Side-chain recognition between a minibinder and a TfoX/Sxy family protein

The target was a TfoX/Sxy family protein from Micrococcales, or possibly one domain of it: MELVDRVRAALPRAQERRMFGGTGFLVDGALACSVSPRGLLVRTGRELFAGLVRRPGVAPMVMGGRTSRGWVHVAPDALGDDASLREWVEVAVSAARAAG

The starting design was a minibinder of 93 residues: GEVRVFKEAPNKLVVIVSAIIKGELYSFRYEVEDARLIKAQKLDKDLNVLEDLDVDDFDLLSGSDEQGNLEVLITNQGDPNVPQVFASEADVQ

Folding the sequences together gives this model.
Amino acid sequence: MELVDRVRAALPRAQERRMFGGTGFLVDGALACSVSPRGLLVRTGRELFAGLVRRPGVAPMVMGGRTSRGWVHVAPDALGDDASLREWVEVAVSAARAAG
Amino acid sequence: GEVRVFKEAPNKLVVIVSAIIKGELYSFRYEVEDARLIKAQKLDKDLNVLEDLDVDDFDLLSGSDEQGNLEVLITNQGDPNVPQVFASEADVQ
Repeated sequence: MELVDRVRAALPRAQERRMFGGTGFLVDGALACSVSPRGLLVRTGRELFAGLVRRPGVAPMVMGGRTSRGWVHVAPDALGDDASLREWVEVAVSAARAAG
Repeated sequence: GEVRVFKEAPNKLVVIVSAIIKGELYSFRYEVEDARLIKAQKLDKDLNVLEDLDVDDFDLLSGSDEQGNLEVLITNQGDPNVPQVFASEADVQ
């Protein structure tokens, strides 16, 4: 099963939108996460960012020498089991709801 | 949101992203080469600056779609009433 199908199954009521060459999943109008061939972009919010970005297979989003401190990118290798995917999806949903 | 691209200096492309959110007009200046948000402003209807916003309050993500069109997501991580804006060059066409 492709990563996008796994995320869609975990977020059956999220709005989907094409973005960044992949599929964005919106919760209450706010982007929660996005799937691309490179893995999963996850909204973390700034409070959780510092801890989550240190996990194996997780990288910050760095744009022009600035870190987007509300977002991480999770490599596919870190999303192999459904429990790991669910935890990241729950992080994304919680952060998107706090933003809205 | 609306995307406009212009050259501010010989090697410096700047994108202006504008959006109306809850009846208020916002403008963001994004430097393409450095992928950096350099200005965020709230404007009145005549395009006068009502407020300079702190660019550090926003996260910028940029990239391209499958056709190479520029896409930009700007999010505020503190105030839920301050905009989230997604803008694409493809939407101008």

The site on the target combined a hydrophobic patch, including F20, L41, M61 and W71, with a set of arginines: R17, R18, R43, R46, R66 and R69. Target loops around G21, G29 and G64 to G70 offered backbone groups for hydrogen bonding. The binder met this surface with several strands and their loops.

All structures and outcomes described here were computed, and none was confirmed by experiment. Each mutant was made from and compared with the template, meaning the best design up to that point.

The mutation Q77D replaced a binder loop glutamine that rested against target R46. According to the prediction, it made the binder better at holding the target. The aspartate formed a salt bridge with target R43 and lay against target G45, while binder D57 took over from D56 in making a backbone hydrogen bond to target R46. A carboxylate probably suited this basic corner better than a neutral amide. Q77D was carried forward in the template.

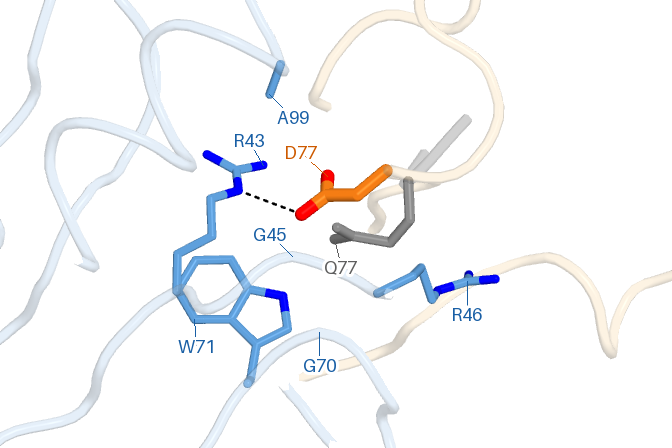
Q77D near target R43, G45 and R46, with the old side chain in gray, the new one in orange and target residues in blue. Each close-up shows one of several predicted models, with close polar atoms joined by dashes; the description keeps to bonds found in a majority of the models.

Q84M changed a binder loop glutamine that touched target A30 and L31 and hydrogen-bonded to target R43 and the backbone of G29 and L31. The calculation suggested poorer binding, and the mutant was set aside. Methionine lay against target L26, A30 and L31 but made none of the glutamine's hydrogen bonds. The added nonpolar contact apparently did not repay the loss of an amide that could both donate and accept them.

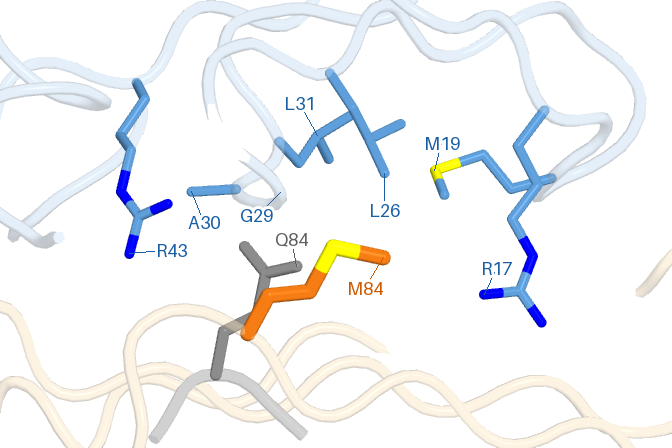
Q84M among target L26, G29, A30, L31 and R43.

T75Q lengthened a binder strand residue whose hydroxyl hydrogen-bonded to target W71. The binder bearing it was predicted to engage the target far less tightly than the template did. The glutamine bonded to target R43 instead, while binder D59 lost its salt bridge with target R46 and binder L73 lost contact with target F20. The longer side chain may have unsettled the center of the interface. Threonine was retained.

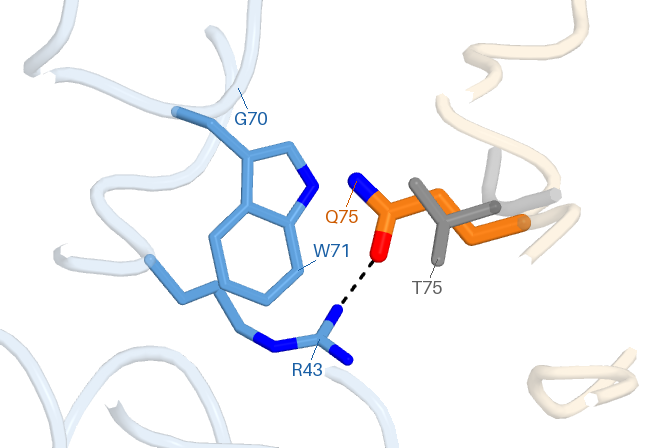
T75Q beside target R43, G70 and W71.

D59E added a methylene group to a binder strand aspartate that paired with target R46, lay against target S68 and W71, and hydrogen-bonded to the backbone of target R69. Under this mutation the computed affinity moved downward, so aspartate stayed. Glutamate kept the salt bridge and the backbone bond, and even paired with target R69, but it no longer rested on S68 or W71. The close fit of the shorter acid seemed to matter more than additional charge pairing.

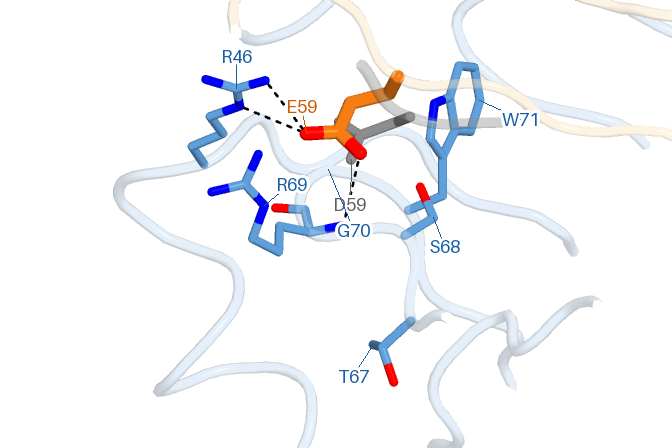
D59E with target R46, S68, R69 and W71.

E71R reversed the charge of a binder strand residue that leaned on target F20 and hydrogen-bonded to its backbone. Once it was in the sequence, predicted affinity was much lower. The arginine only grazed target R18, M19 and F20, and the salt bridge from binder D59 to target R46 disappeared. An arginine side chain cannot accept a hydrogen bond from a backbone amide, and its charge was probably unwelcome near target R18. The template kept E71.

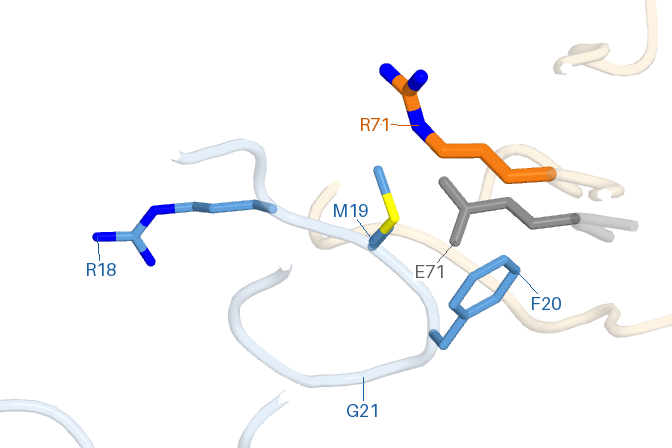
E71R alongside target R18, M19, F20 and G21.

L60M altered a binder strand leucine that, in the template, rested on target M63. With this mutation, modelled binding weakened sharply, and leucine was kept. Methionine made only glancing contact with target M63, and binder D59 again lost its pairing with target R46. The branched leucine may have helped to position its neighbor, although these few changes did not fully explain so large an effect.

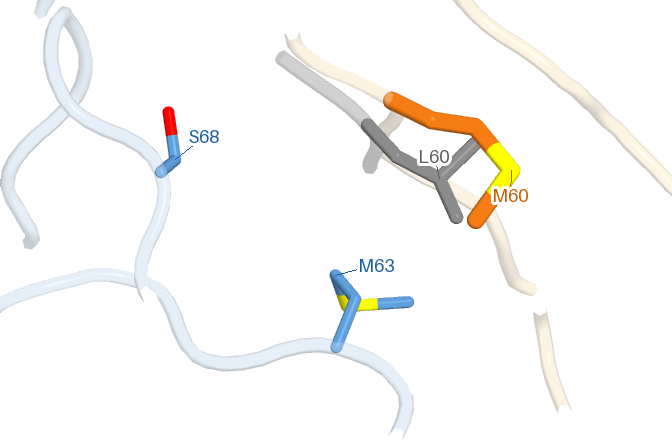
L60M near target M63 and S68.

Q84Y put an aromatic ring in place of the binder glutamine that bonded to target R43 and the backbone of G29 and L31. According to the prediction, it made the binder far worse at holding the target, and it was dropped. The tyrosine could not be placed reliably, so its contacts were unknown. As with methionine, loss of the amide's hydrogen bonds was a plausible cause, perhaps compounded by the bulk of the ring.

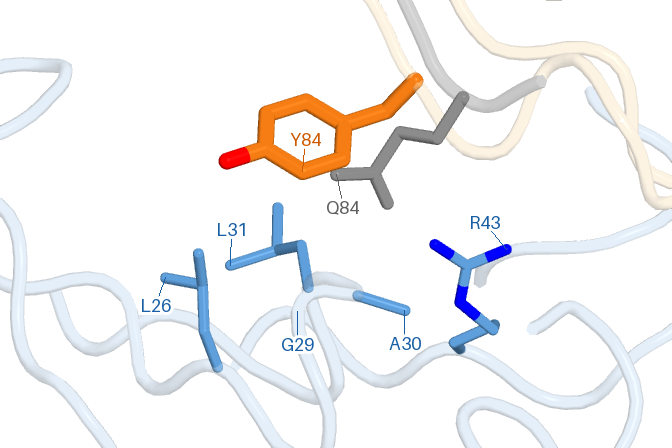
Q84Y with target G29, A30, L31 and R43.

G1Q and G78D were introduced together. Binder G1 had no lasting contact with the target, and G78, in a loop, only brushed target R46. The calculation suggested better binding, and both mutations entered the template. Binder Q1 still made no stable contact, whereas D78 lay against target R46 and formed a salt bridge with it. Its location made position 78 the likelier contributor, but neither mutation was tested alone.

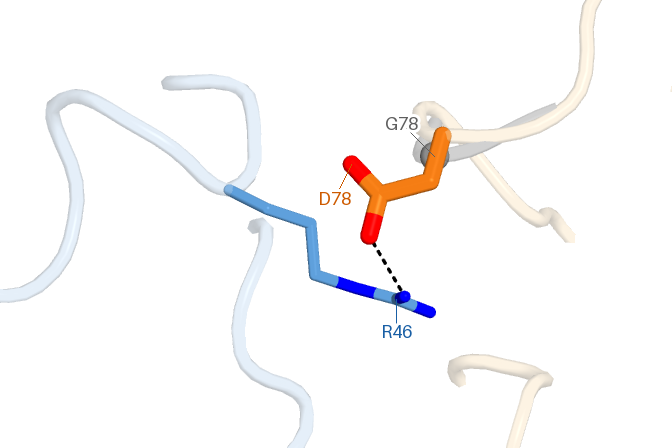
G78D next to target R46.

A35N changed a binder loop alanine whose main chain hydrogen-bonded to that of target G64. The binder bearing it was expected to engage the target more tightly than the template did, and the mutation was adopted. The asparagine itself only skimmed target M63 and G64, but its neighbor, binder R36, now lay against G64 and hydrogen-bonded to its backbone. The benefit may therefore have been indirect, arising from a shift in the loop.

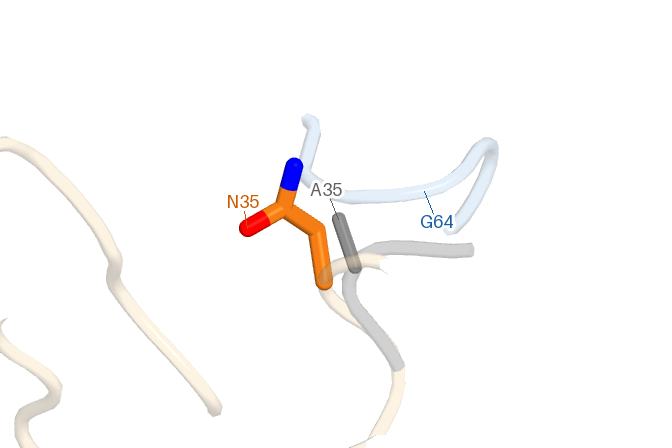
A35N close to target G64.

F58Y added a hydroxyl to a binder loop phenylalanine that scarcely reached target R46. The computed affinity hardly moved, and the template was left as it was. Tyrosine made the same marginal contact, which suggested that the hydroxyl had found no useful partner.

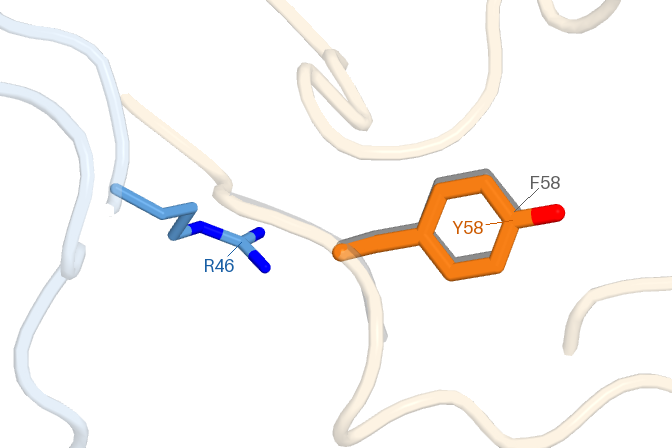
F58Y beside target R46.

S62F placed a large ring at a binder strand position where serine had made only faint contact with target F20 and M63. Once it was in the sequence, predicted affinity was lower, so serine remained. The ring settled against target M63 and G64, but binder R36 no longer rested on G64, and binder L60 lost its backbone hydrogen bond to target S68. The new bulk probably gained its contacts by displacing others.

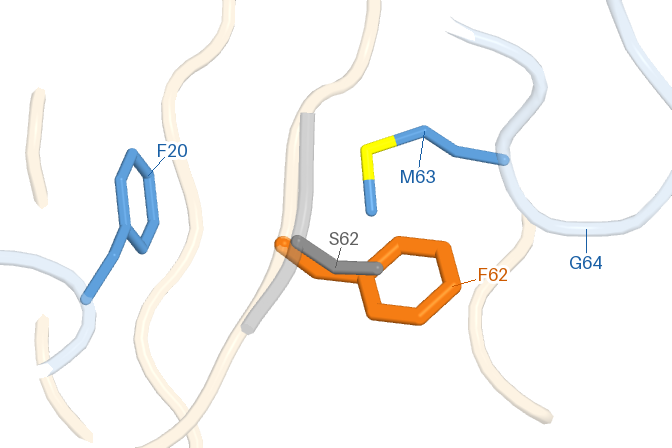
S62F with target F20, M63 and G64.

D78N removed the charge from the binder aspartate that lay against target R46 and paired with it. With this mutation, modelled binding held about steady, and D78 stayed in the template. Asparagine only brushed target R46, which now hydrogen-bonded to the binder backbone at D56 and F58 instead of D57. The salt bridge thus appeared dispensable, a reason not to attribute the earlier gain from G1Q and G78D simply to charge.

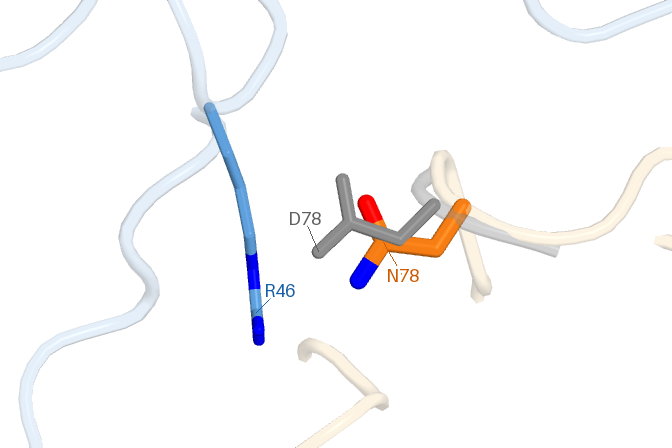
D78N near target R46.

E66I and E71I together replaced two binder glutamates, the first paired with target R18 and the second resting on target F20 and bonded to its backbone. According to the prediction, they made the binder much worse at holding the target, and neither was kept. Binder I66 had no persistent contact, I71 scarcely met target F20, and binder D59 lost its bonds to the backbone of target R69 and G70. The effects could not be separated, although the result agreed with E71R in suggesting that position 71 needed a hydrogen-bond acceptor.

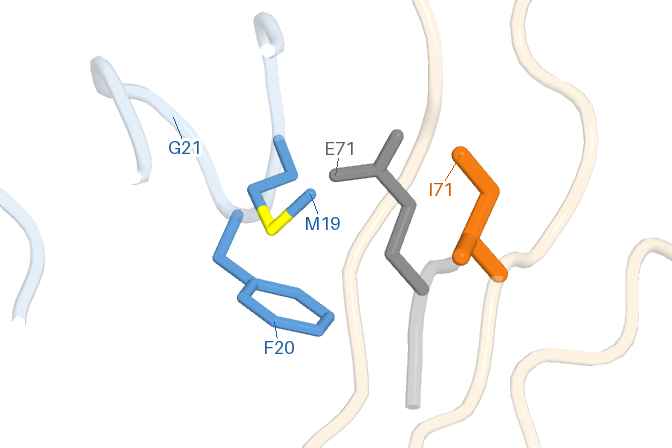
E71I alongside target M19, F20 and G21.

S64A removed the hydroxyl from a binder strand residue joined to target G21 by a hydrogen bond between the two backbones. The calculation suggested essentially unchanged binding, and the template kept serine. Alanine preserved the same bond, presumably because an interaction between main chains asked little of the side chain.

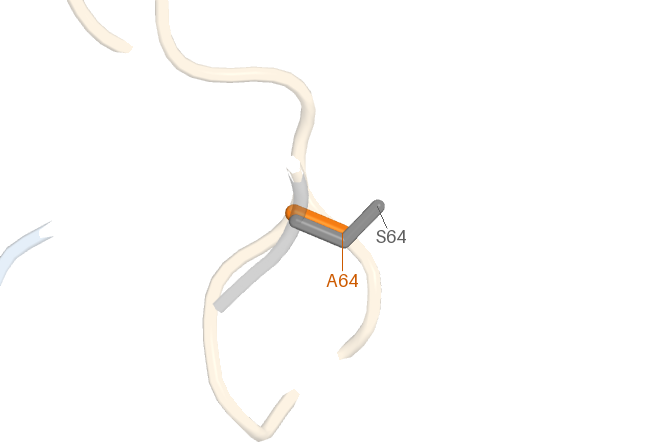
S64A on the binder, with no target residue near enough to be drawn.

F86G deleted a binder strand side chain that lay across target R17, M19 and F20. The binder bearing it was predicted to engage the target less tightly than the template did. Glycine made no lasting contact, and the hydrogen bond from binder T75 to target W71 also vanished. The ring had probably supplied useful nonpolar burial, and glycine may also have loosened the strand. Phenylalanine was retained.

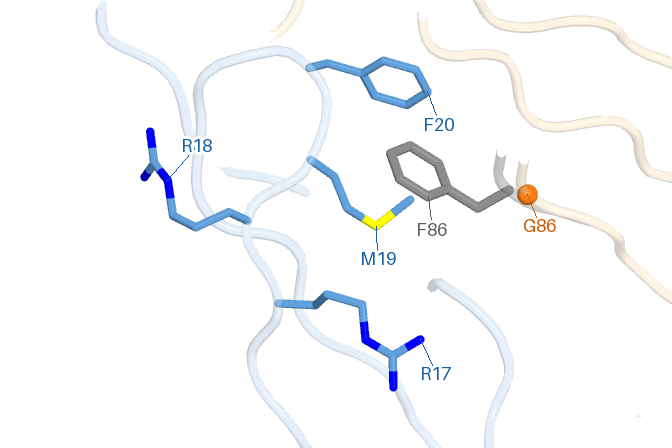
F86G with target R17, R18, M19 and F20.

L61M and F86D were combined in one mutant. Binder L61 sat against target F20, L41, M61 and W71, while binder F86 covered target R17, M19 and F20. Under the pair, computed affinity moved steeply downward, and both were discarded. The new methionine reached much the same patch, trading target L41 for L31, and the aspartate exchanged the ring's contacts for a salt bridge with target R17. Binder D59 also lost its bonds to the backbone of target R69 and G70. Poorer hydrophobic fit was a likely cause, but the share of each mutation was unknown.

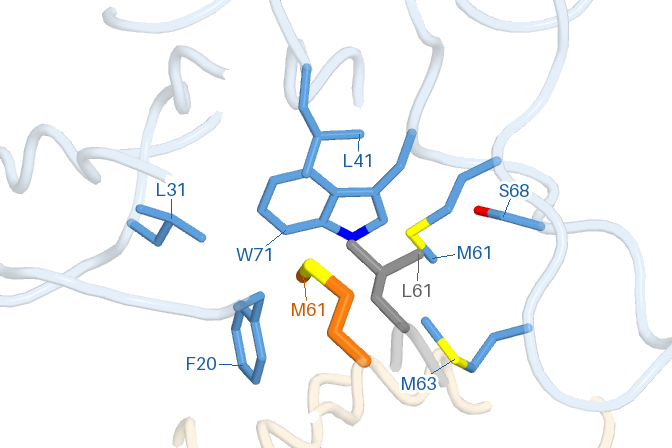
Binder mutation L61M among target F20, L31, L41, M61 and W71.

Q84M was then made in the current template, where the glutamine still touched target A30 and bonded to target G29, L31 and R43. Once methionine was in the sequence, expected affinity was again lower, and glutamine stayed. The methionine rested on target A30 and L31 without replacing the hydrogen bonds. The same result in two backgrounds strengthened the inference that this position called for a polar amide.

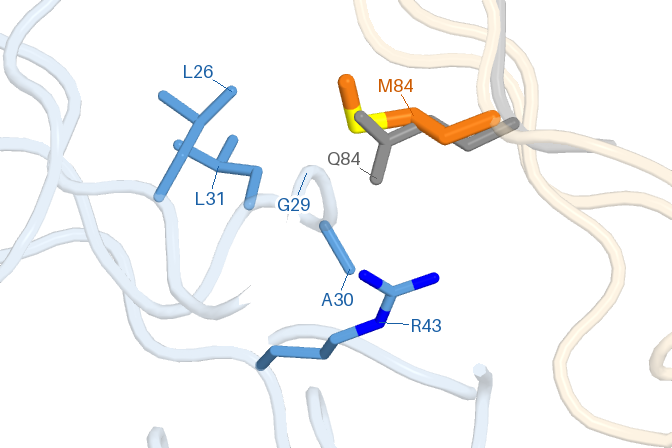
Q84M in the later template, with target G29, A30, L31 and R43.

R36D and F86D introduced two acids at once. Binder R36 lay on target G64 and bonded to its backbone, close to the like charge of target R66, and binder F86 covered target R17, M19 and F20. With these mutations, modelled binding weakened greatly, and neither was adopted. Binder D36 paired with target R66 and binder D86 with target R17, but the arginine's hydrogen bond and the ring's contacts were gone. The new salt bridges apparently could not compensate. Both mutants containing F86D fared badly, which cast suspicion on it without isolating it.

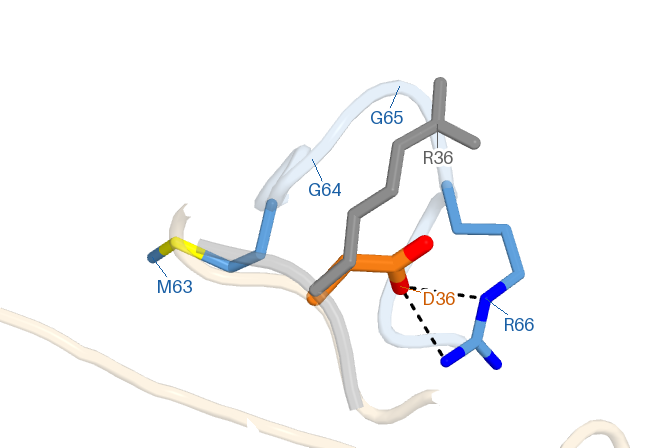
R36D beside target M63, G64, G65 and R66.

N35K put a positive charge on the binder loop residue that skimmed target M63 and G64. According to the prediction, it made the binder worse at holding the target, and asparagine was kept. Lysine touched the same residues just as lightly, while binder L61 no longer rested on target F20, nor binder D78 on target R46. A cation may have been ill suited to this basic surface, but the local contacts gave no clear explanation.

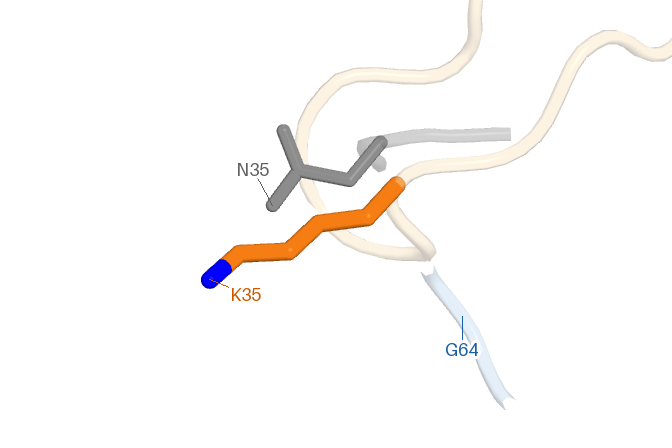
N35K near target G64.

The best design overall carried G1Q, A35N, Q77D and G78D. It was predicted to bind far better than the starting design, and its interface was modelled with confidence. Its sequence was: QEVRVFKEAPNKLVVIVSAIIKGELYSFRYEVEDNRLIKAQKLDKDLNVLEDLDVDDFDLLSGSDEQGNLEVLITNDDDPNVPQVFASEADVQ

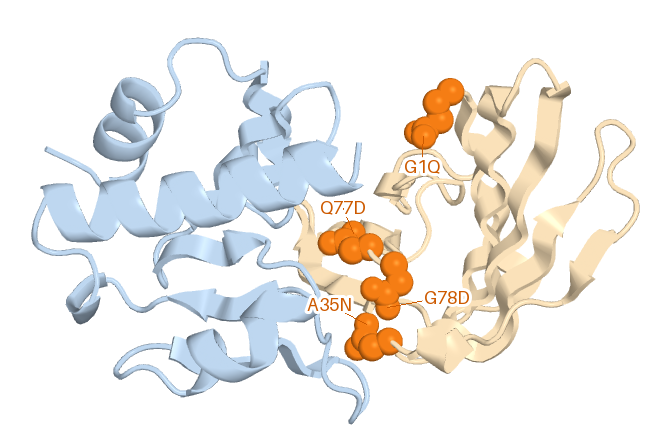
The final complex, with the target in pale blue, the binder in pale orange and the side chains that differ from the start as orange spheres.

The predictions favored a binder with a hydrophobic center and closely fitted polar groups around it. Binder L61 and L73 covered target F20 and W71, the ring of F86 extended that cover to target M19, and leucine was preferred to methionine at binder position 60. Among the binder's polar positions, the preferences were for a short acid at 59 facing target R46, glutamate at 71 for the backbone of target F20, threonine at 75 for target W71, and glutamine at 84 for target G29, L31 and R43. In the binder loops, aspartate at 77 paired with target R43, glutamate at 66 paired with target R18, and asparagine was the best residue tried at 35. Binder positions 58, 64 and 78 tolerated conservative changes.

The predictions disfavored positive charge at binder positions 35 and 71, longer side chains at 59 and 75, and bulky rings at 62 and 84. Although the target was rich in arginine, new salt bridges brought no predicted gain when they came at the expense of hydrophobic cover or an established close fit.